Fitting a nanobody to a damage-inducible protein

How does a binder cover a patch of greasy side chains that has charged groups in and around it? Burying nonpolar surface generally helps two proteins associate, but stripping water from a charge is costly unless a partner replaces it. That is the problem posed by this site on a damage-inducible protein from the PVC group of bacteria.

The target sequence: MVVETSRFGKDLERQLRRGRDPRRFAAVMRLLVARQTLPAALRDHALTGPWSGCRDCHVEPDWILIYEVTPTELILHRTGTHSDLF

The starting nanobody: QVQLVESGGGLVQPGGSLRLSCAASGSNFGINIRGWYRQAPGEQRESVASMWGSVPLEYADSVKGRFTISRDNAKNTVALQMNSLKPEDTAVYYCHATEFDDGSSTDYWGQGTQVTVSS

The predicted pose of the binder on its target:
């Protein structure tokens, strides 16, 4: 099951208002749902510190998706530029 | 299983407005994409509007500025407000939903509602 935080919805809306291509987001979501190894271009990697247990992938070079995979859920936490999130 | 039921179609004059509504039953928090498609006689079904959660994702170029997709989470419904209707908008409109579940995705479709724009 894919779930999202309330903050994620606001984050996504902001990126779309900035002119980001929603088709790129949809494409990444299909890959994440498939739970297969992501293409190297997405630079998927585990996060540490405050985001321990979460992963980071790049919808675009400066459009980051922070997410978490549990046995039952794919949790969308945040999305935005590096400056927005870190 | 998710069942989708459309309402709000009908006959309207050019320049008029209609509001389509789509209620989902049996659905819950697993549906991430909802939208509207349409199909005119002899044409392929085309996407009209879509949203992720409560965030509109895309509109067809031919409807931008005239149509607005929205969601009422309390009633588990998605609506399509159609303003400034043109004869070219005449079609059967289908509610669509995608449920993402553990490694797969499932598409659901309503039965369709006729929208006719004619003087």
């Amino acid at each position: 099951m894919v779930v999202e935080t309330s903050r994620f919805g606001k984050d996504l809306e902001r990126q779309l208002r900035r002119g980001r291509d929603p088709r790129r987001f949809a494409a990444v979501m299909r890959l994440l749902v498939a739970r297969q190894t992501l293409p190297a271009a997405l630079r998927d990697h585990a996060l540490t510190g405050p985001w321990s247990g979460c992963r980071d992938c790049h919808v675009e070079p400066d459009w980051i998706l922070i997410y978490e995979v549990t046995p039952t859920e794919l949790i969308l936490h945040r999305t935005g530029t590096h400056s927005d999130l870190f | 299983q998710v069942q989708l039921v459309e309402s709000g179609g009908g006959l309207v004059q050019p320049g008029g407005s209609l509001r389509l509504s789509c209620a989902a039953s049996g659905s819950n928090f697993g549906i991430n994409i909802r939208g509207w498609y349409r199909q005119a006689p002899g044409e392929q079904r085309e996407s009209v509007a879509s949203m992720w959660g409560s965030v509109p994702l895309e509109y067809a170029d031919s409807v931008k500025g005239r149509f607005t997709i929205s969601r009422d989470n309390a009633k588990n419904t998605v609506a399509l407000q159609m303003n400034s209707l043109k004869p070219e908008d005449t079609a059967v409109y289908y509610c669509h939903a995608t449920e993402f579940d553990d490694g797969s995705s499932t598409d659901y479709w309503g039965q369709g509602t006729q929208v006719t724009v004619s003087s």

Every structure and binding effect here is predicted by computation, and none is measured in a laboratory. Numbering runs sequentially along each chain, without an antibody scheme. Each round mutates the incumbent, the best design so far, and is judged against it.

What happens when E58D/D101E changes the lengths of two acidic side chains? Binder Glu58, in CDR2, rests against target Pro22 and Arg23, while Asp101, in CDR3, grazes target Met1 and Val33. Predicted binding is about the same, and the starting design stays. Asp58 keeps only Pro22 and Glu101 only its light touch on Val33, which suggests that the lost contacts matter little.

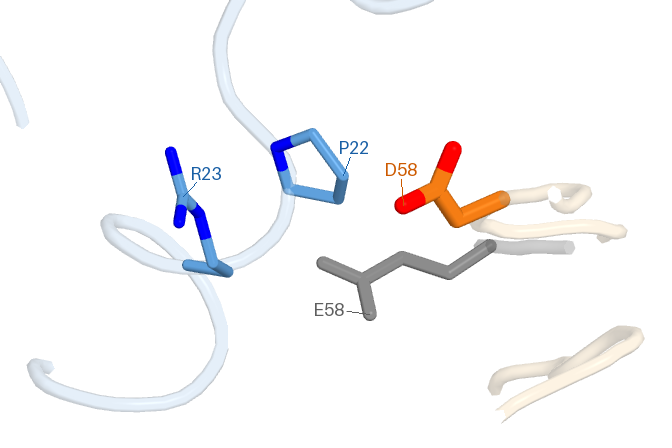
E58D beside target Pro22 and Arg23, with the old side chain in gray, the new one in orange and target residues in blue. Throughout, dashed lines are the polar contacts of just the one model drawn; the text counts only contacts that most of the models share.

What does S105V do? Binder Ser105, in CDR3, has no lasting contact with the target. The mutation is computed to be roughly neutral and is not kept. Valine reaches the edge of target Arg30 and Val33, probably burying too little surface to count.

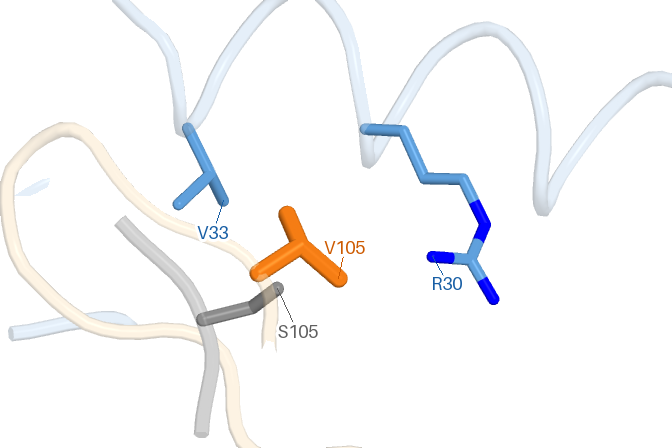
S105V near target Arg30 and Val33.

How do two leucines fare in V55L/F100L? Binder Val55, in CDR2, sits against a target helix at Gly9, Leu12 and Glu13, and Phe100, in CDR3, covers target Val2 and Val33. Predicted binding is weaker, so both mutations are dropped. The model cannot place this variant reliably. Leucine may crowd the helix or fail to replace the broad aromatic ring, but the two effects cannot be separated.

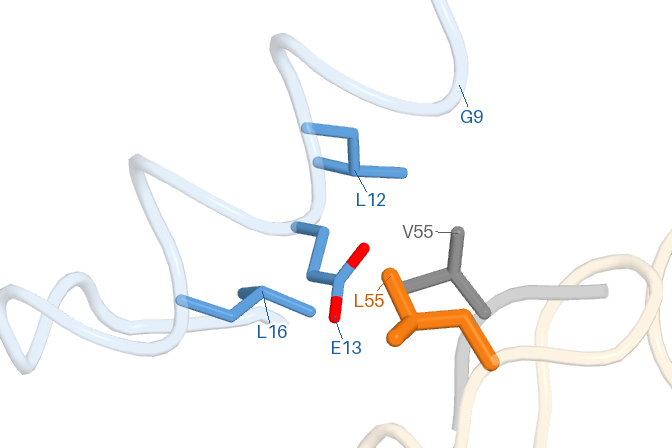
V55L with target Gly9, Leu12, Glu13 and Leu16.

Does a larger ring in CDR1, F29W, make a difference? Binder Phe29 lies against target Met1. By the model, the variant is about as likely to bind as the incumbent, which stays. Tryptophan only brushes Met1, so its extra surface seems to go unused.

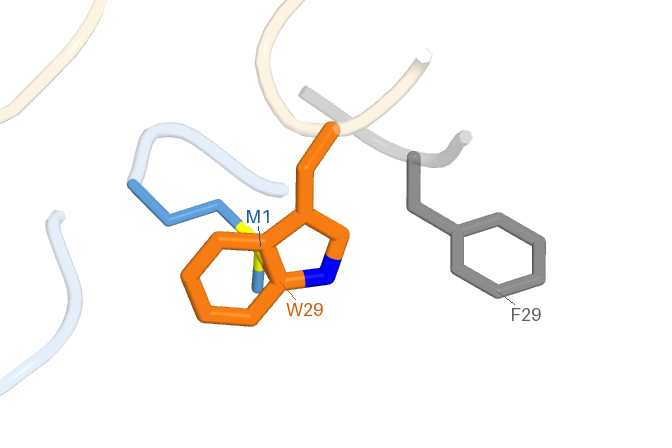
F29W next to target Met1.

What comes of R34M/G103R? Binder Arg34, in CDR1, has no steady target partner, while Gly103, in CDR3, makes a backbone-to-backbone hydrogen bond with target Val33. The pair is computed to be favorable and is carried forward. Binder Met34 also lacks a partner, and Arg103 trades the hydrogen bond for glancing contacts with target Val33, Ala34 and Arg35. Elsewhere, binder Trp52 settles against target Glu4, and binder Asn32 loosens from target Val2. These shifts do not clearly explain the gain.

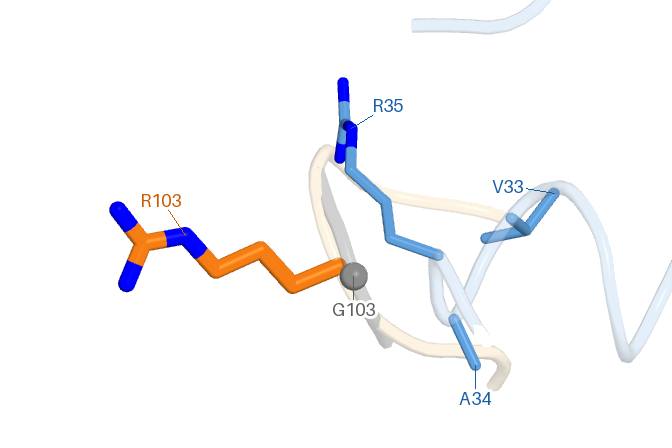
G103R beside target Val33, Ala34 and Arg35.

What if N32G/D102G removes two polar side chains? Binder Asn32, in CDR1, now just skims target Val2. Binder Asp102, in CDR3, hydrogen-bonds to the backbone of target Met1 and uses its own backbone to bond with target Arg35. Predicted binding is far weaker, and the incumbent stands. No dependable bound arrangement emerges. Losing an anchor at position 102 could contribute, as could the flexibility that glycine brings to both loops.

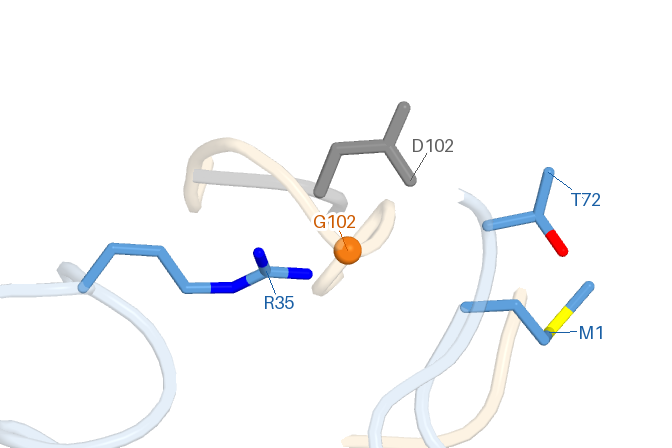
D102G with target Met1, Arg35 and Thr72.

How does N32K compare? Lysine replaces the same asparagine, with its faint hold on target Val2. This design is more likely to bind, by the model, and becomes the incumbent. Binder Lys32 lies along Val2, hydrogen-bonds to its backbone and forms a salt bridge with target Glu4. Binder Leu57 also gains contact with target Leu16, and binder Phe100 with target Met29. Lysine probably suits this strand because it offers a hydrocarbon stem to the valine and a positive tip to the acid.

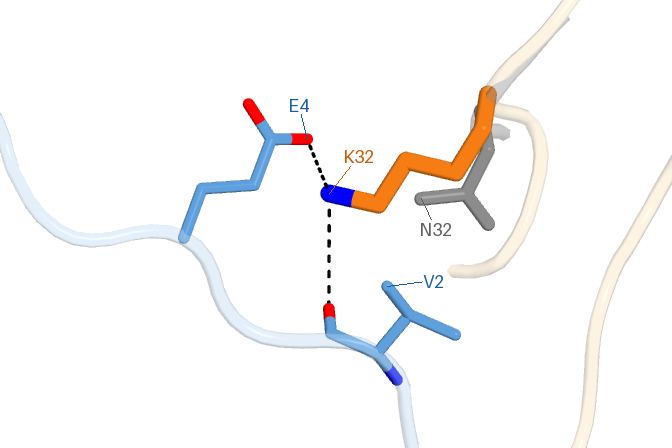
N32K beside target Val2 and Glu4.

What is the effect of L57I/R103H? Binder Leu57, in CDR2, contacts target Leu16 and Pro22, while Arg103 leans on target Arg35 despite their shared positive charge. The change is computed to be unfavorable and is discarded. Both new residues keep those partners, but binder Val55 loses target Gly9. Easing the charge repulsion is evidently not enough, and isoleucine, which branches nearer the backbone, may shift CDR2.

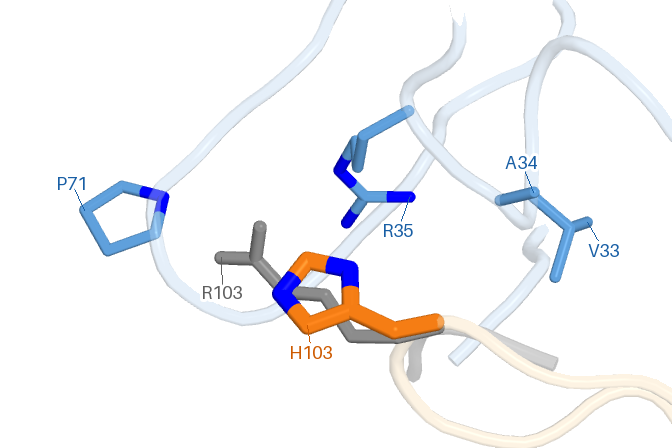
R103H with target Val33, Ala34, Arg35 and Pro71.

Where does G53S/E58Y lead? In CDR2, binder Gly53 makes no consistent target contact, and Glu58 rests on target Pro22. Predicted binding is stronger, and both mutations are kept. Ser53 adds a hydrogen bond to target Glu4, while Tyr58 lies against Pro22. Either could help, since a hydroxyl is a good partner for a carboxylate and aromatic rings pair well with proline.

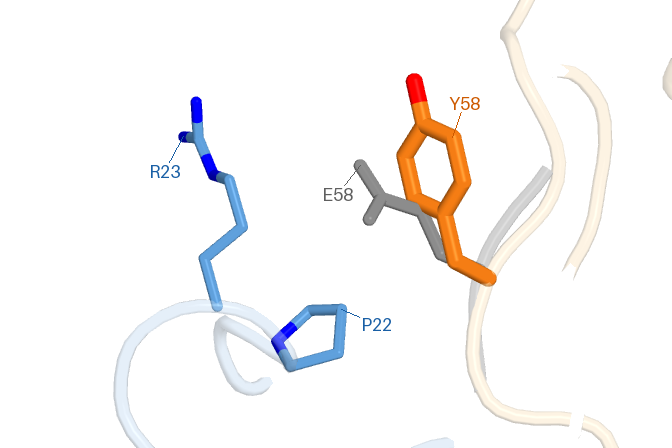
E58Y near target Pro22 and Arg23.

And P56R/Y58L, in the same loop? Binder Pro56 grazes target Leu16, and Tyr58 sits on target Pro22. Predicted binding hardly moves, so the incumbent remains. Arg56 is just as marginal at Leu16, and Leu58 only brushes Pro22. Unless the two mutations offset each other, the tyrosine ring appears dispensable.

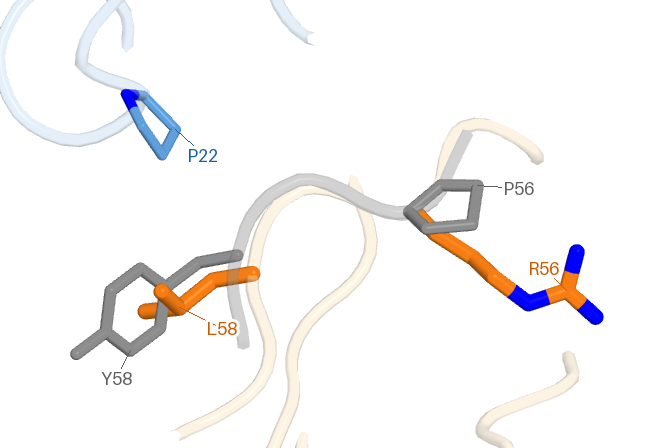
Y58L and P56R with target Pro22.

What follows from W52I/D107Y? Binder Trp52, in CDR2, hydrogen-bonds to target Glu4 and nestles against it and against Leu12, Phe25, Met29 and Leu76. Binder Asp107, in CDR3, forms a salt bridge with target Arg30. The variant is far less likely to bind, by the model, and is rejected. Its position on the target is uncertain. It gives up both a large ring in a hydrophobic patch and a charge pair, and either loss could be responsible.

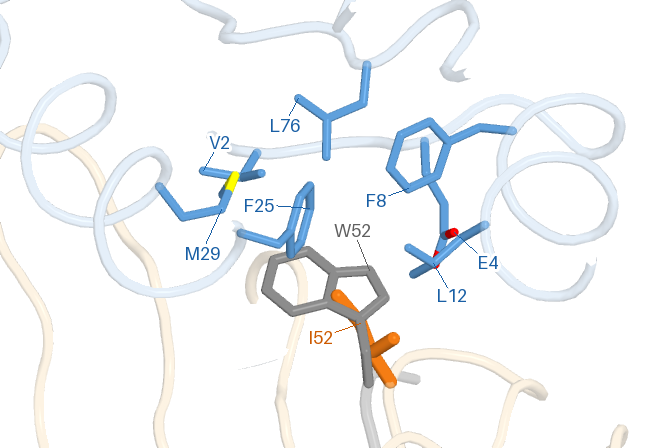
W52I among target residues including Glu4, Leu12, Phe25, Met29 and Leu76.

How does the interface respond to K32R/S53P? Binder Lys32 engages target Val2 and Glu4, and Ser53 hydrogen-bonds to that same glutamate. Predicted binding is weaker, and neither mutation stays. Arg32 preserves the salt bridge but loses Val2, Pro53 has no steady contact, and binder Val55 slips from target Gly9. Positive charge alone seems insufficient to replace the earlier network, though proline may also distort the loop.

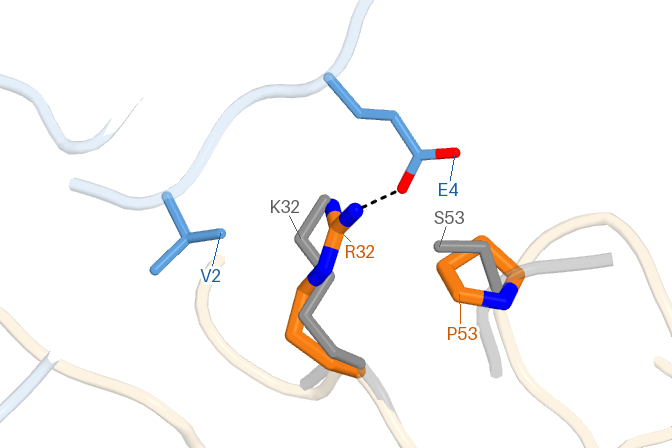
K32R and S53P beside target Val2 and Glu4.

Does a small polar residue at 107, in W52I/D107S, change the picture? Again binder Trp52 starts in the hydrophobic patch beside target Glu4, and Asp107 is paired with target Arg30. The combination is computed to be strongly unfavorable, leaving the incumbent in place. Once more the model finds no reliable placement. Tyrosine's bulk is therefore unlikely to be the whole explanation for the earlier result.

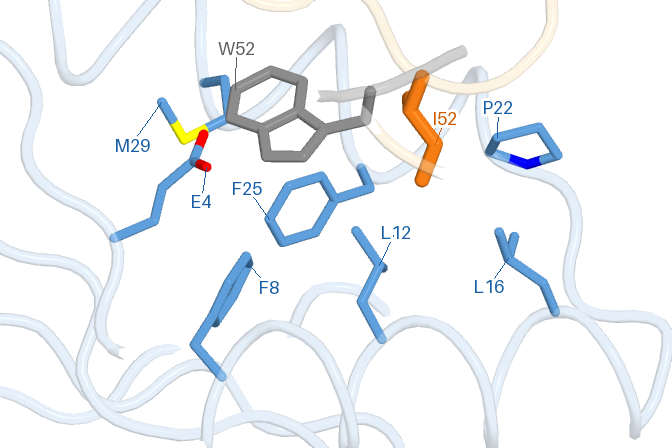
W52I with target residues including Glu4, Leu12, Leu16, Phe25 and Met29.

What does D101K/S104T do to CDR3? Binder Asp101 and Ser104 each touch target Val33 only lightly. The model makes this design more likely to bind, and it takes over as incumbent. Lys101 has no persistent target contact, and Thr104 remains at the fringe of Val33, so the contacts leave the improvement unexplained.

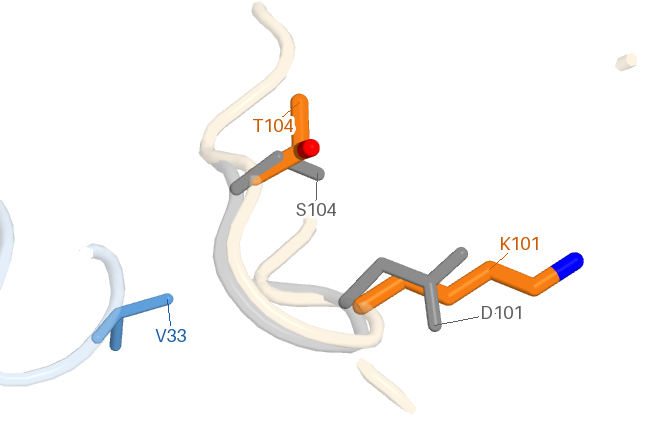
S104T and D101K near target Val33.

What about S53G/D107E, which restores a glycine and lengthens an acid? Binder Ser53 bonds to target Glu4, and Asp107 to target Arg30. Predicted binding is weaker, and the pair is set aside. Gly53 loses the hydrogen bond. Glu107 retains the salt bridge, but a hydrogen bond from binder Thr98 to Arg30 disappears. The cost may come from thinner polar support around either target charge.

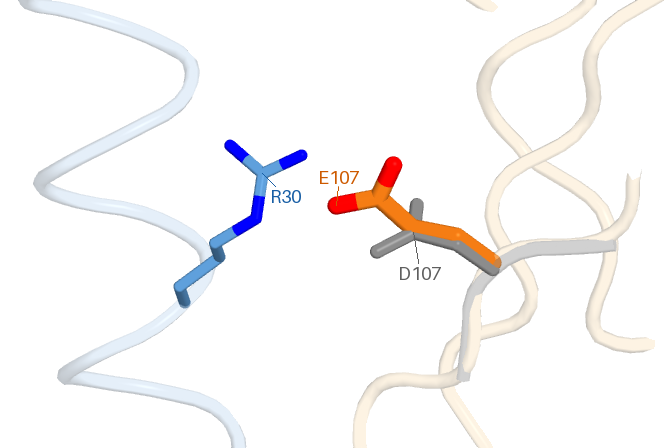
D107E beside target Arg30.

What does W52M show on its own? Binder Trp52 hydrogen-bonds to target Glu4 and presses against it, Leu12, Phe25 and Met29. Predicted binding is much weaker, so tryptophan stays. Met52 still meets Glu4, Phe25 and Met29 but loses Leu12 and the hydrogen bond, while binder Leu57 exchanges target Pro22 for Leu12. This round isolates position 52 and suggests that a flexible hydrophobic chain is a poor substitute for a rigid ring.

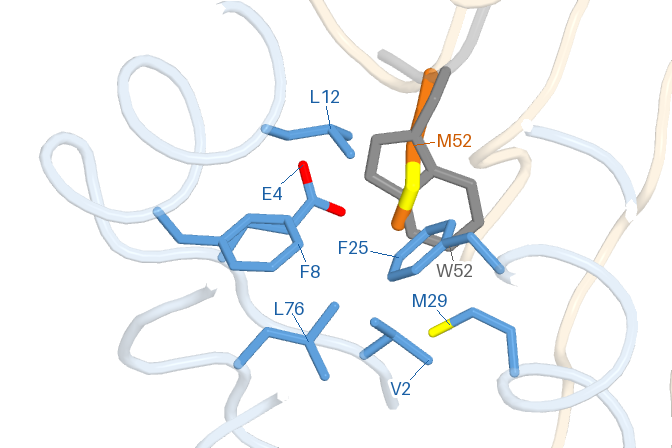
W52M among target residues including Glu4, Leu12, Phe25 and Met29.

How do two aromatic residues fare in S105Y/D107W? Binder Ser105 skims target Arg30, with which Asp107 forms its salt bridge. By the model, this variant is far less likely to bind, and it is not adopted. Tyr105 lies against Arg30 and Trp107 grazes it, but the salt bridge and the bond from binder Thr98 are gone. Binder Val55 also loses target Gly9. Aromatic contact apparently cannot make up for the arginine's polar partners.

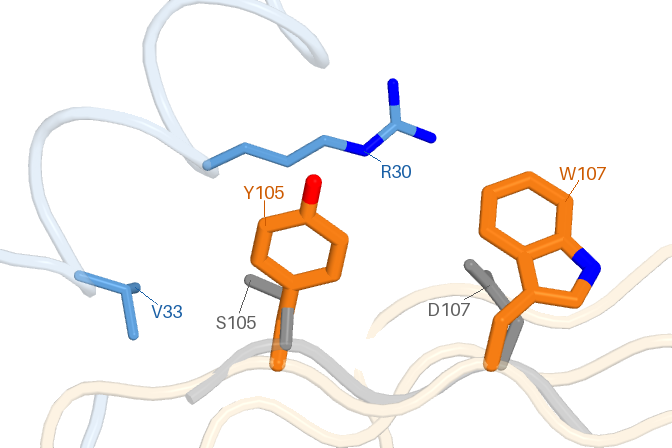
S105Y and D107W with target Arg30 and Val33.

What happens with W52F/P56V? Binder Trp52 still bonds to target Glu4 and contacts Leu12, Phe25 and Met29, while Pro56 brushes target Leu16. Predicted binding is stronger, and both mutations are kept. Phe52 fits against target Leu12, Phe25 and Leu76, and Val56 stays peripheral at Leu16. Binder Leu57 trades target Leu16 for Phe25, and binder Lys32 loses its hydrogen bond to target Val2. Set beside isoleucine and methionine, phenylalanine suggests that an aromatic ring matters more than tryptophan's hydrogen bond, although Val56 may share the credit.

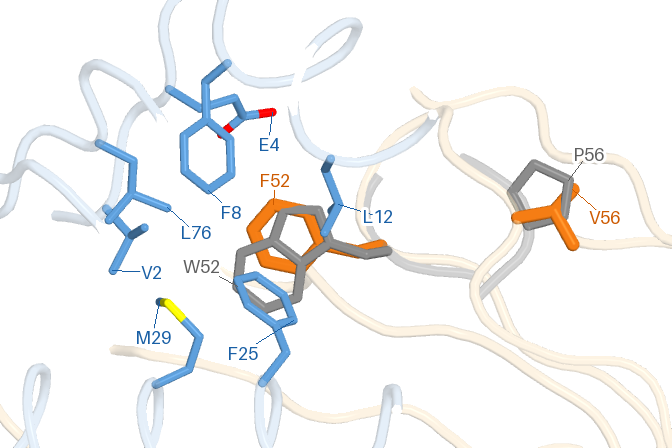
W52F and P56V with target residues including Glu4, Leu12, Phe25 and Leu76.

This incumbent is the best design overall. It carries N32K/R34M/W52F/G53S/P56V/E58Y/D101K/G103R/S104T, its interface is confidently modelled, and its predicted binding is far stronger than that of the starting nanobody.

Its sequence: QVQLVESGGGLVQPGGSLRLSCAASGSNFGIKIMGWYRQAPGEQRESVASMFSSVVLYYADSVKGRFTISRDNAKNTVALQMNSLKPEDTAVYYCHATEFKDRTSTDYWGQGTQVTVSS

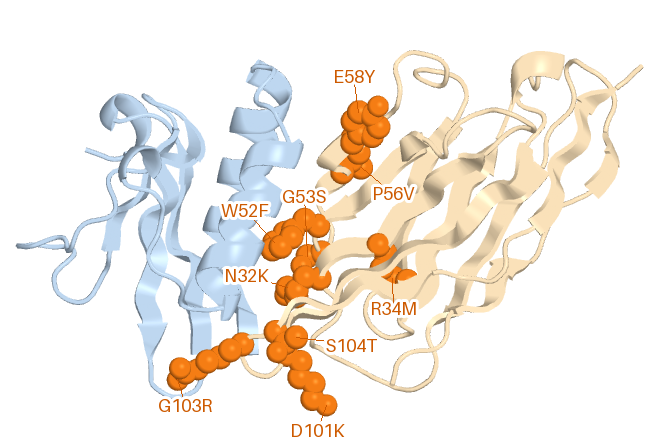
The whole final complex, with the target in pale blue, the binder in pale orange and side chains that differ from the start as orange spheres.

So what does this target want from a binder? The predictions favor an aromatic ring at binder position 52, set against target Leu12, Phe25 and Leu76. Nonpolar contacts extend from there: binder Val55 on the helix bearing target Gly9, Leu57 on target Pro22 and Phe25, and Phe100 on target Val2, Met29 and Val33. Those three binder residues are tested only in paired mutations, so their individual needs are less certain.

The predictions also favor well-fitted partners for the target's charges. Target Glu4 is served by a lysine at binder position 32, the one gain traced to a single mutation, and by a small hydrogen-bond donor at 53. Target Arg30 is served by a short acid at binder position 107, together with Thr98. Binder positions 29, 56 and 58 look more tolerant, and the contacts do not establish what 34, 101, 103 and 104 contribute.

The changes to avoid, by the model, are nonaromatic replacements at binder position 52 and, on the evidence of paired mutations, replacing Asp107, removing the Ser53 hydroxyl or putting glycines at 32 and 102.